Scientist: The surface this binder covers is mostly helical, with aromatic and aliphatic side chains lying among charged ones. It belongs to a helix-turn-helix transcriptional regulator from Desulfovibrio, possibly just one domain of it.

The target sequence is: MIEVSPSHQLLSAAQIYKMFSISKTTFYRWIDEGFFEPGLRLGPNCVRWRASTVNAFIEKREKQTQLERYTC

The starting design, an 80-residue minibinder, is: GNDDDADDDGDGPAELRAYKRRVVRILRRRGRYSRRRVRRRARRNEPAYIILARRLGSPERATRIMADNVEAALRREDAQ

A model of the two together, with the target as the first chain:
């Protein structure tokens, strides 16, 4: 399991899609589809996500799958 | 590893399209579920599928688990 640093850390898109082992195209499609939240716009061409947001997304999806029931 | 064209998923959502197609196929064998409703729910579950498939190391097992999840959701909707 990948665990992100404390919630104050900001992550780039590349850090996120590499964590999930998905392509850049898939990551931005998920944002467009509403499956993942858009990032914080910190300025022109500068978008970041809080680590806590990424962790909450992972936890939600793990609970949605009930992963513990299937890893045994 | 790969440096430039990584791979696997390529650019595309080919894995995700295959996942959705397999969920539709599984549920059509189990019952009379609408293909459109199944595909829509499978699409909404792409992030859950990816996390599960990566944790299990098995896209096939993840797909079957997601099919069970889609079936349960459709049954709940039909009961309302």
């Amino acid at each position: 399991m990948i665990e992100v640093s404390p919630s104050h850390q900001l992550l780039s898109a590349a850090q996120i899609y590499k964590m999930f082992s998905i392509s850049k195209t898939t990551f931005y499609r998920w944002i467009d589809e509403g499956f993942f939240e858009p990032g914080l716009r910190l300025g022109p061409n500068c978008v970041r996500w809080r680590a806590s947001t990424v962790n909450a997304f992972i936890e939600k999806r793990e609970k949605q799958t009930q992963l513990e029931r299937y890893t045994c | 590893g790969n440096d430039d064209d990584a791979d696997d998923d390529g650019d595309g959502p080919a894995e995700l399209r295959a996942y959705k197609r397999r969920v539709v196929r599984i549920l059509r064998r189990r019952g009379r579920y609408s293909r459109r409703r199944v595909r829509r729910r499978a699409r909404r579950n792409e992030p859950a599928y990816i996390i599960l498939a990566r944790r299990l190391g098995s896209p096939e097992r993840a797909t079957r688990i997601m099919a069970d999840n889609v079936e349960a959701a459709l049954r709940r909707e039909d009961a309302q």

How do they meet?

Colleague: Binder helix 3 runs across the target from Trp30 and Phe35 to Leu67, and helix 4 reaches target Tyr70. All the structures and outcomes we discuss are computed predictions, not measurements.

Scientist: What happens with R44I and R55E, both in helix 3?

Colleague: The design ranks far lower than the start. Binder Arg44 originally rests on target Phe35, while Arg55 pairs with target Glu62 and lies against Leu67. After the changes, the binder cannot be placed reliably. A glutamate facing Glu62 could be repelled, but this pair cannot tell us which change is responsible.

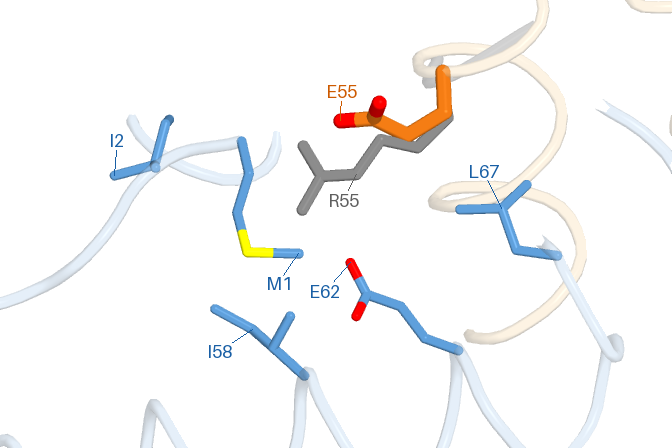
R55E is overlaid on the earlier pose, with the old side chain gray, the new one orange, and target residues including Glu62 and Leu67 blue. In every panel, a dashed line is a polar contact in that particular model; the discussion ignores those that don't recur across predictions.

Scientist: And N45V, in the same helix?

Colleague: It is predicted to impair binding severely. Binder Asn45 hydrogen-bonds to target Gln64, and with valine no dependable arrangement emerges. Valine's side chain cannot make that bond, and its branching suits helices poorly; either might matter.

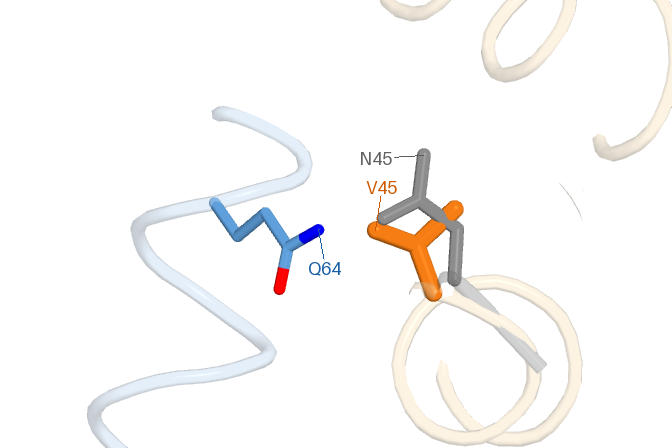
N45V is overlaid on the earlier pose beside target Gln64.

Scientist: What about shortening two helix 3 side chains with E46D and I50V?

Colleague: That is expected to hurt, so the start remains the best design so far. Binder Glu46 lies against target Trp30 and hydrogen-bonds to it, whereas aspartate hardly reaches it. Val50 keeps isoleucine's contacts with target Ile22 and Trp30 and adds Phe20. Lost reach at position 46 is a plausible cause, though the changes aren't separated.

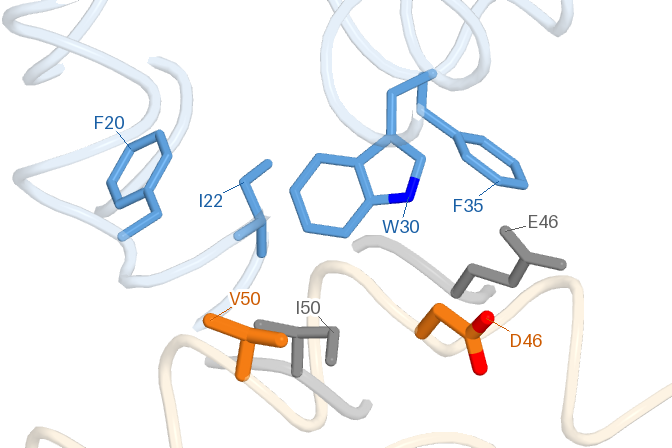
E46D and I50V are shown with target Phe20, Ile22, Trp30 and Phe35.

Scientist: How does N69Q, in helix 4, fare?

Colleague: It ranks higher and is carried forward. Binder Asn69 only brushes target Gln64 and Thr65. Glutamine, one carbon longer, settles against Thr65 and hydrogen-bonds to its backbone. Binder Asp8, in a loop, also gains a hydrogen bond to target Thr25, so the benefit may not be wholly local.

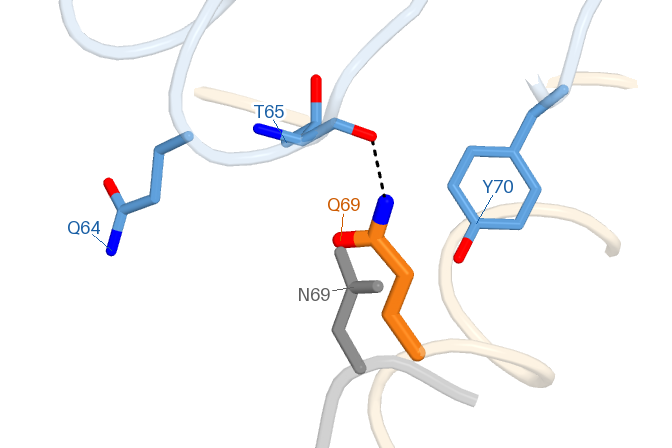
N69Q is shown with target Gln64, Thr65 and Tyr70.

Scientist: From there, what do D8L in the loop and R55F in helix 3 do?

Colleague: They make a far poorer predicted binder, and both are dropped. The new hydrophobic side chains can replace neither Asp8's hydrogen bond to target Thr25 nor Arg55's salt bridge to target Glu62, and the binder's position becomes uncertain. Either loss could contribute.

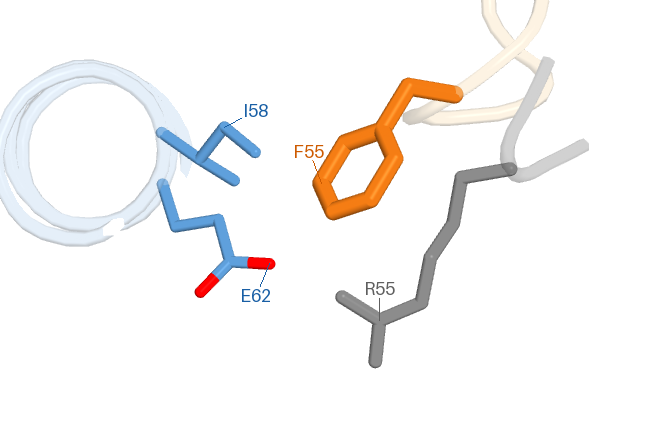
R55F is shown with target Ile58 and Glu62.

Scientist: What about R44E alone, in helix 3?

Colleague: It is expected to hurt greatly. Binder Arg44 leans on target Phe35, while the glutamate design has no trustworthy placement. Arginine's long, positively charged side chain generally suits an aromatic ring better than a carboxylate does, which may explain the difference.

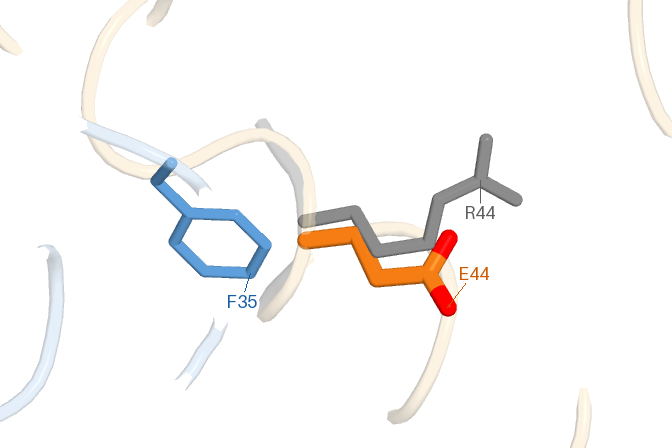
R44E is overlaid on the earlier pose beside target Phe35.

Scientist: And R43A with I51V, also in helix 3?

Colleague: That design is far inferior by the score. Binder Arg43 forms a salt bridge with target Glu33, although it also sits near the like-charged Arg29. Binder Ile51 fits against target Ile58 and Arg61. With both trimmed, no clear binding mode remains, perhaps through lost charge pairing, lost packing or both.

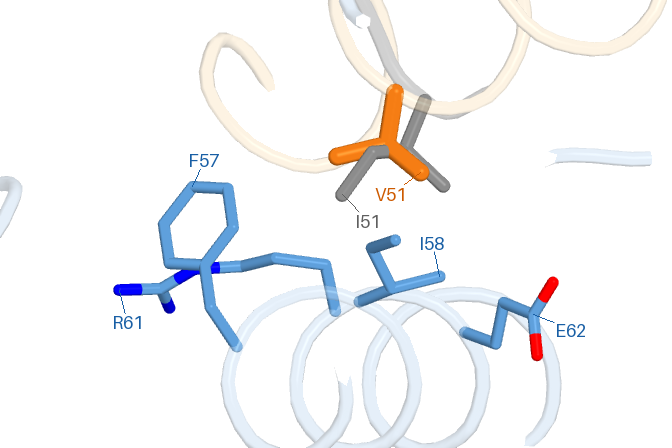
I51V is shown with target Phe57, Ile58, Arg61 and Glu62.

Scientist: How about G1S, at the start of the chain, with A48N in helix 3?

Colleague: Together they are predicted to improve binding, and both join N69Q in the best design so far. Binder Ala48 scarcely meets the target, but asparagine hydrogen-bonds to target Arg61 and Gln64 and nestles against Arg61 and Thr65. Elsewhere, binder Leu56 gains contact with target Leu67, and binder Asp8 loses its hydrogen bond. Position 1 has no lasting contact either way, so Asn48 looks the likelier contributor, though it isn't tested alone.

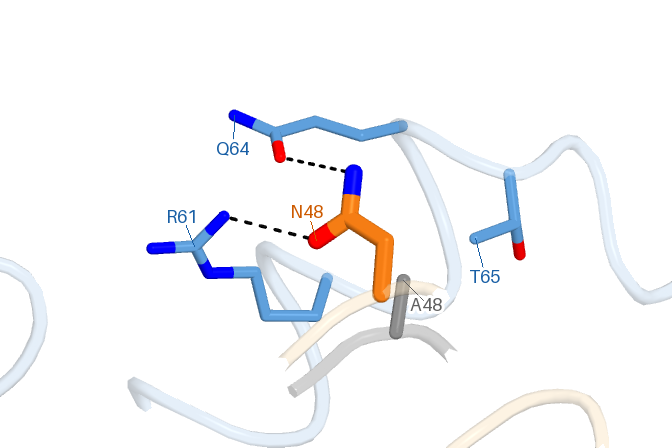
A48N is shown with target Arg61, Gln64 and Thr65.

Scientist: What follows from R54N in helix 3 and R61M in helix 4?

Colleague: The design ranks lower. Binder Arg54 hydrogen-bonds to the backbone of target Phe20 and Ser21, while asparagine merely grazes Phe20. The binder's own Arg61 bonds to the backbone of target Tyr70, and methionine holds no steady contact. Both sites may favor a long hydrogen-bond donor, but their shares of the loss are unknown.

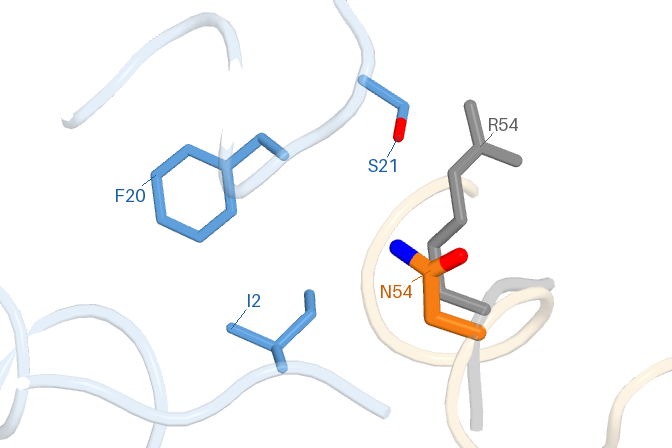
R54N is shown with target Ile2, Phe20 and Ser21.

Scientist: What does Q69S do in helix 4?

Colleague: It ranks about the same, and glutamine stays. Serine gives up the hydrogen bond to the backbone of target Thr65 and makes no regular contact. That bond therefore seems dispensable, at least in a design carrying Asn48.

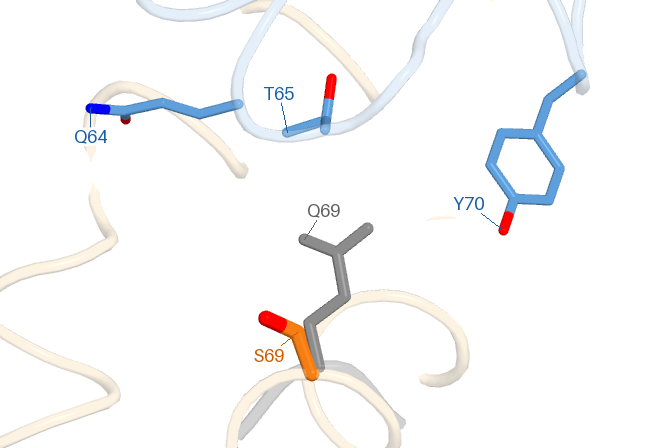
Q69S is shown with target Gln64, Thr65 and Tyr70.

Scientist: And Q69E at the same position?

Colleague: This is a poorer predicted binder. Glutamate also loses the bond to target Thr65, but serine does so at no evident cost, so the contacts alone don't explain it. The negative charge may be unwelcome here.

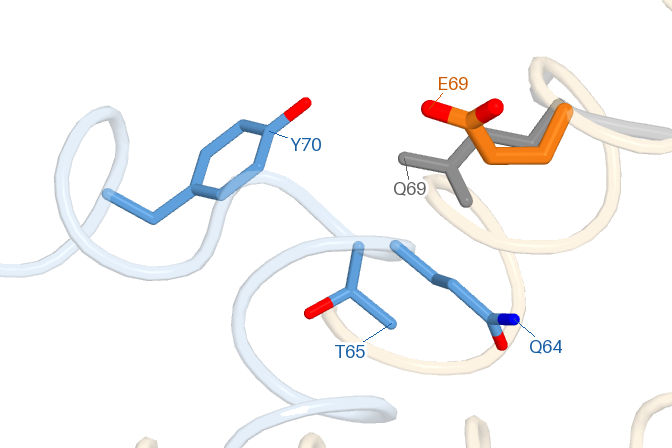
Q69E is shown with target Gln64, Thr65 and Tyr70.

Scientist: What about P13D, in a binder loop?

Colleague: Predicted binding is essentially unchanged, and proline is kept. Pro13 only skims target Ser23 and Thr26, whereas aspartate hydrogen-bonds to Thr26 and forms a salt bridge with Arg29. Perhaps a looser loop, or the cost of taking water from a charge, offsets the new contacts.

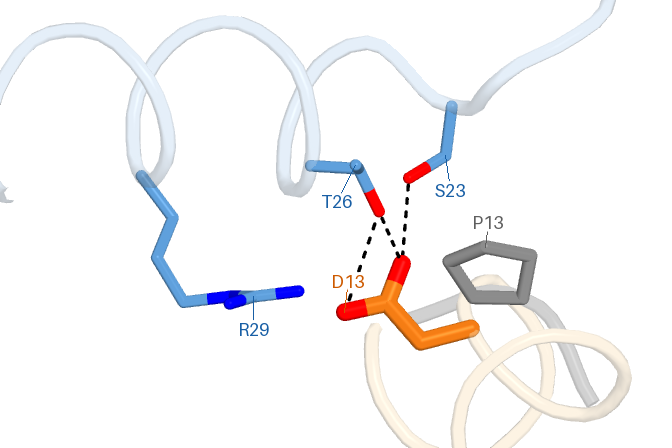
P13D is shown with target Ser23, Thr26 and Arg29.

Scientist: Suppose helix 4 takes R61T and Q69E together?

Colleague: The pair ranks far lower than the best design so far. Neither new residue stays in touch with the target, so the backbone hydrogen bonds to target Tyr70 and Thr65 both go. Because Q69E alone costs less, R61T appears to add harm, possibly because threonine is too short to reach Tyr70.

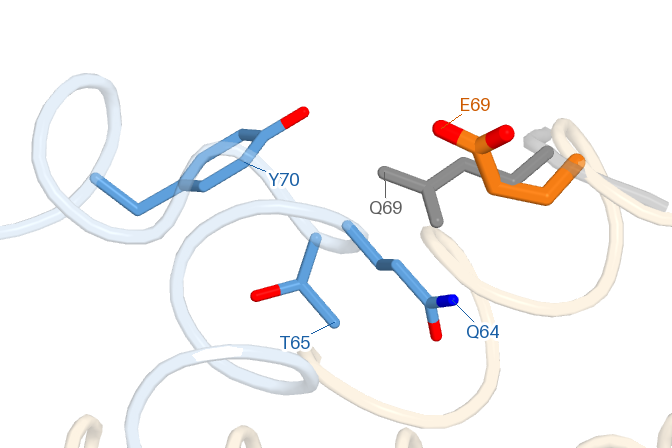
Q69E is shown near target Gln64, Thr65 and Tyr70.

Scientist: How does R55L, in helix 3, do by itself?

Colleague: It is predicted to impair binding sharply. Binder Arg55 both pairs with target Glu62 and rests on Leu67, and with leucine the complex is no longer reliably defined. Leucine could supply hydrophobic contact but no salt bridge. A need for positive charge would also fit the earlier designs with glutamate or phenylalanine here.

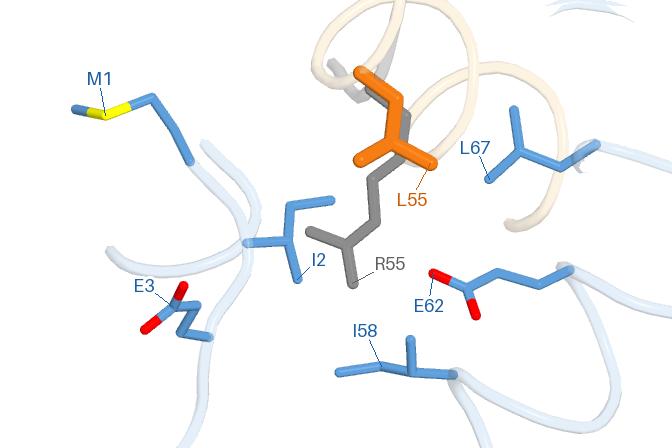
R55L is overlaid on the earlier pose near target Ile58, Glu62 and Leu67.

Scientist: And I50E, along the same helix?

Colleague: By the score it is far inferior. Binder Ile50 sits against target Ile22 and Trp30, while the glutamate design finds no convincing fit. Pressing a charge into that hydrophobic patch is probably costly; the nonpolar valine seen earlier keeps those contacts.

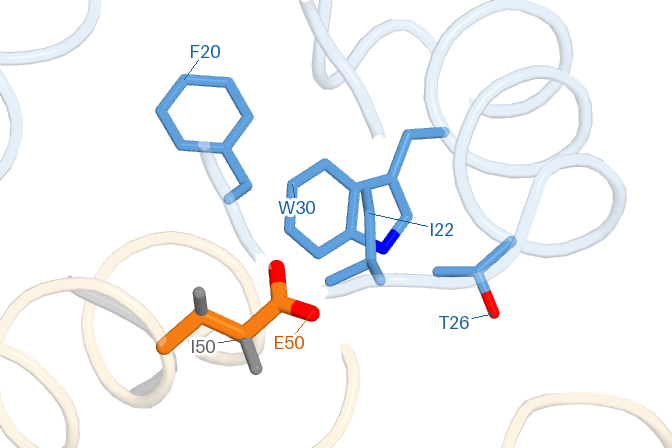
I50E is overlaid on the earlier pose with target Phe20, Ile22, Thr26 and Trp30.

Scientist: What about G12D in the loop with N48I in helix 3?

Colleague: They are expected to hurt a great deal. Binder Gly12 hardly meets the target, and aspartate gains a hydrogen bond to target Thr26 and a salt bridge with Arg29. Binder Ile48 still lies against target Arg61 and Thr65 but lacks asparagine's hydrogen bonds.

Other contacts move too. Binder Pro13 picks up target Ile22 and Ser23, and binder Ile50 picks up target Phe20. Meanwhile, binder Pro47 leaves target Arg61, and binder Arg54 lets go of target Ser21. The lost hydrogen bonds may outweigh the gains, but neither change is isolated.

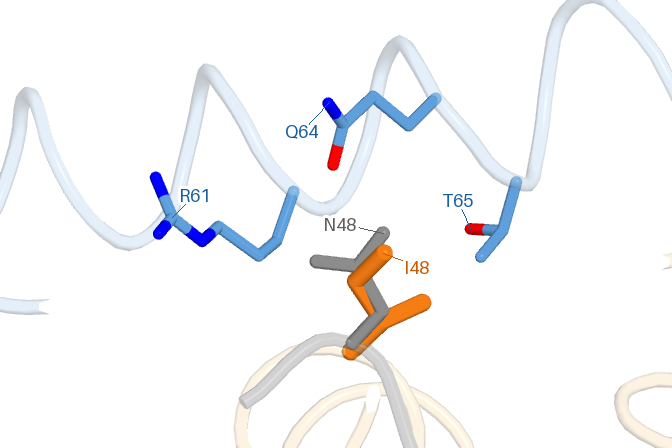
N48I is shown with target Arg61, Gln64 and Thr65.

Scientist: What does L56A do in helix 3?

Colleague: It gives a poorer predicted binder. Binder Leu56 touches target Leu67 and Tyr70, and alanine holds neither. The binder shifts, and its Gln69 loses the bond to target Thr65, suggesting that leucine's bulk helps seat this end of the interface.

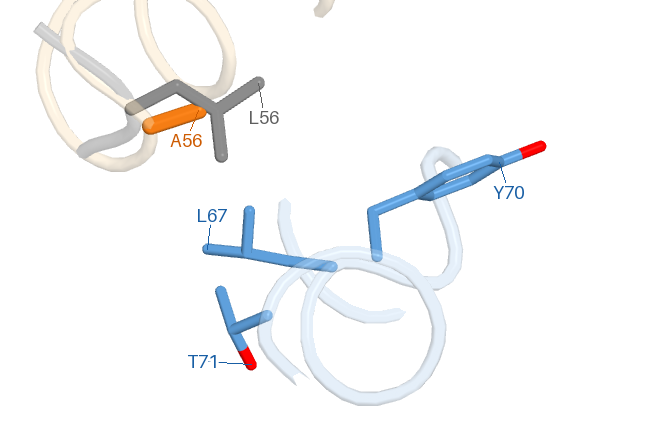
L56A is shown with target Leu67, Tyr70 and Thr71.

Scientist: Which design is best overall?

Colleague: The one carrying G1S, A48N and N69Q. It ranks far higher than the start, and its interface is predicted with confidence.

Its sequence is: SNDDDADDDGDGPAELRAYKRRVVRILRRRGRYSRRRVRRRARRNEPNYIILARRLGSPERATRIMADQVEAALRREDAQ

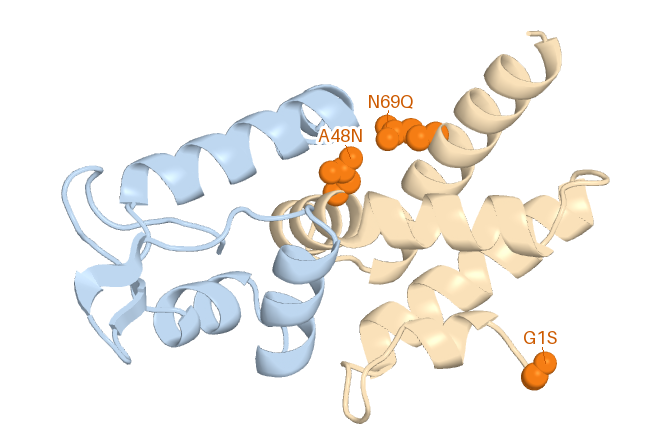
The whole final complex shows the target in pale blue and the binder in pale orange, with side chains that differ from the start as orange spheres.

Scientist: So what does this target want from a binder?

Colleague: The predictions favor a helix with a hydrophobic face. Binder Pro47 and Ile50 cover the patch around target Trp30, Ile51 lies against target Arg61, and Leu52 and Leu56 meet target Leu67. From helix 4, Ile65 joins Leu56 at target Tyr70.

Around that face they favor polar side chains with enough reach: Arg55 for target Glu62, Arg44 for target Phe35, and asparagine over valine at position 45. Paired changes suggest, less firmly, Glu46 for target Trp30, Asn48 for target Arg61 and Gln64, and arginines at binder positions 54 and 61 for the target's backbone. Position 69 accepts glutamine or serine.

They disfavor negative charge at binder positions 44, 50 and 69, loss of the positive charge at 55, and trimming Leu56 to alanine. Extra loop contacts with target Thr26 and Arg29 bring no predicted gain by themselves.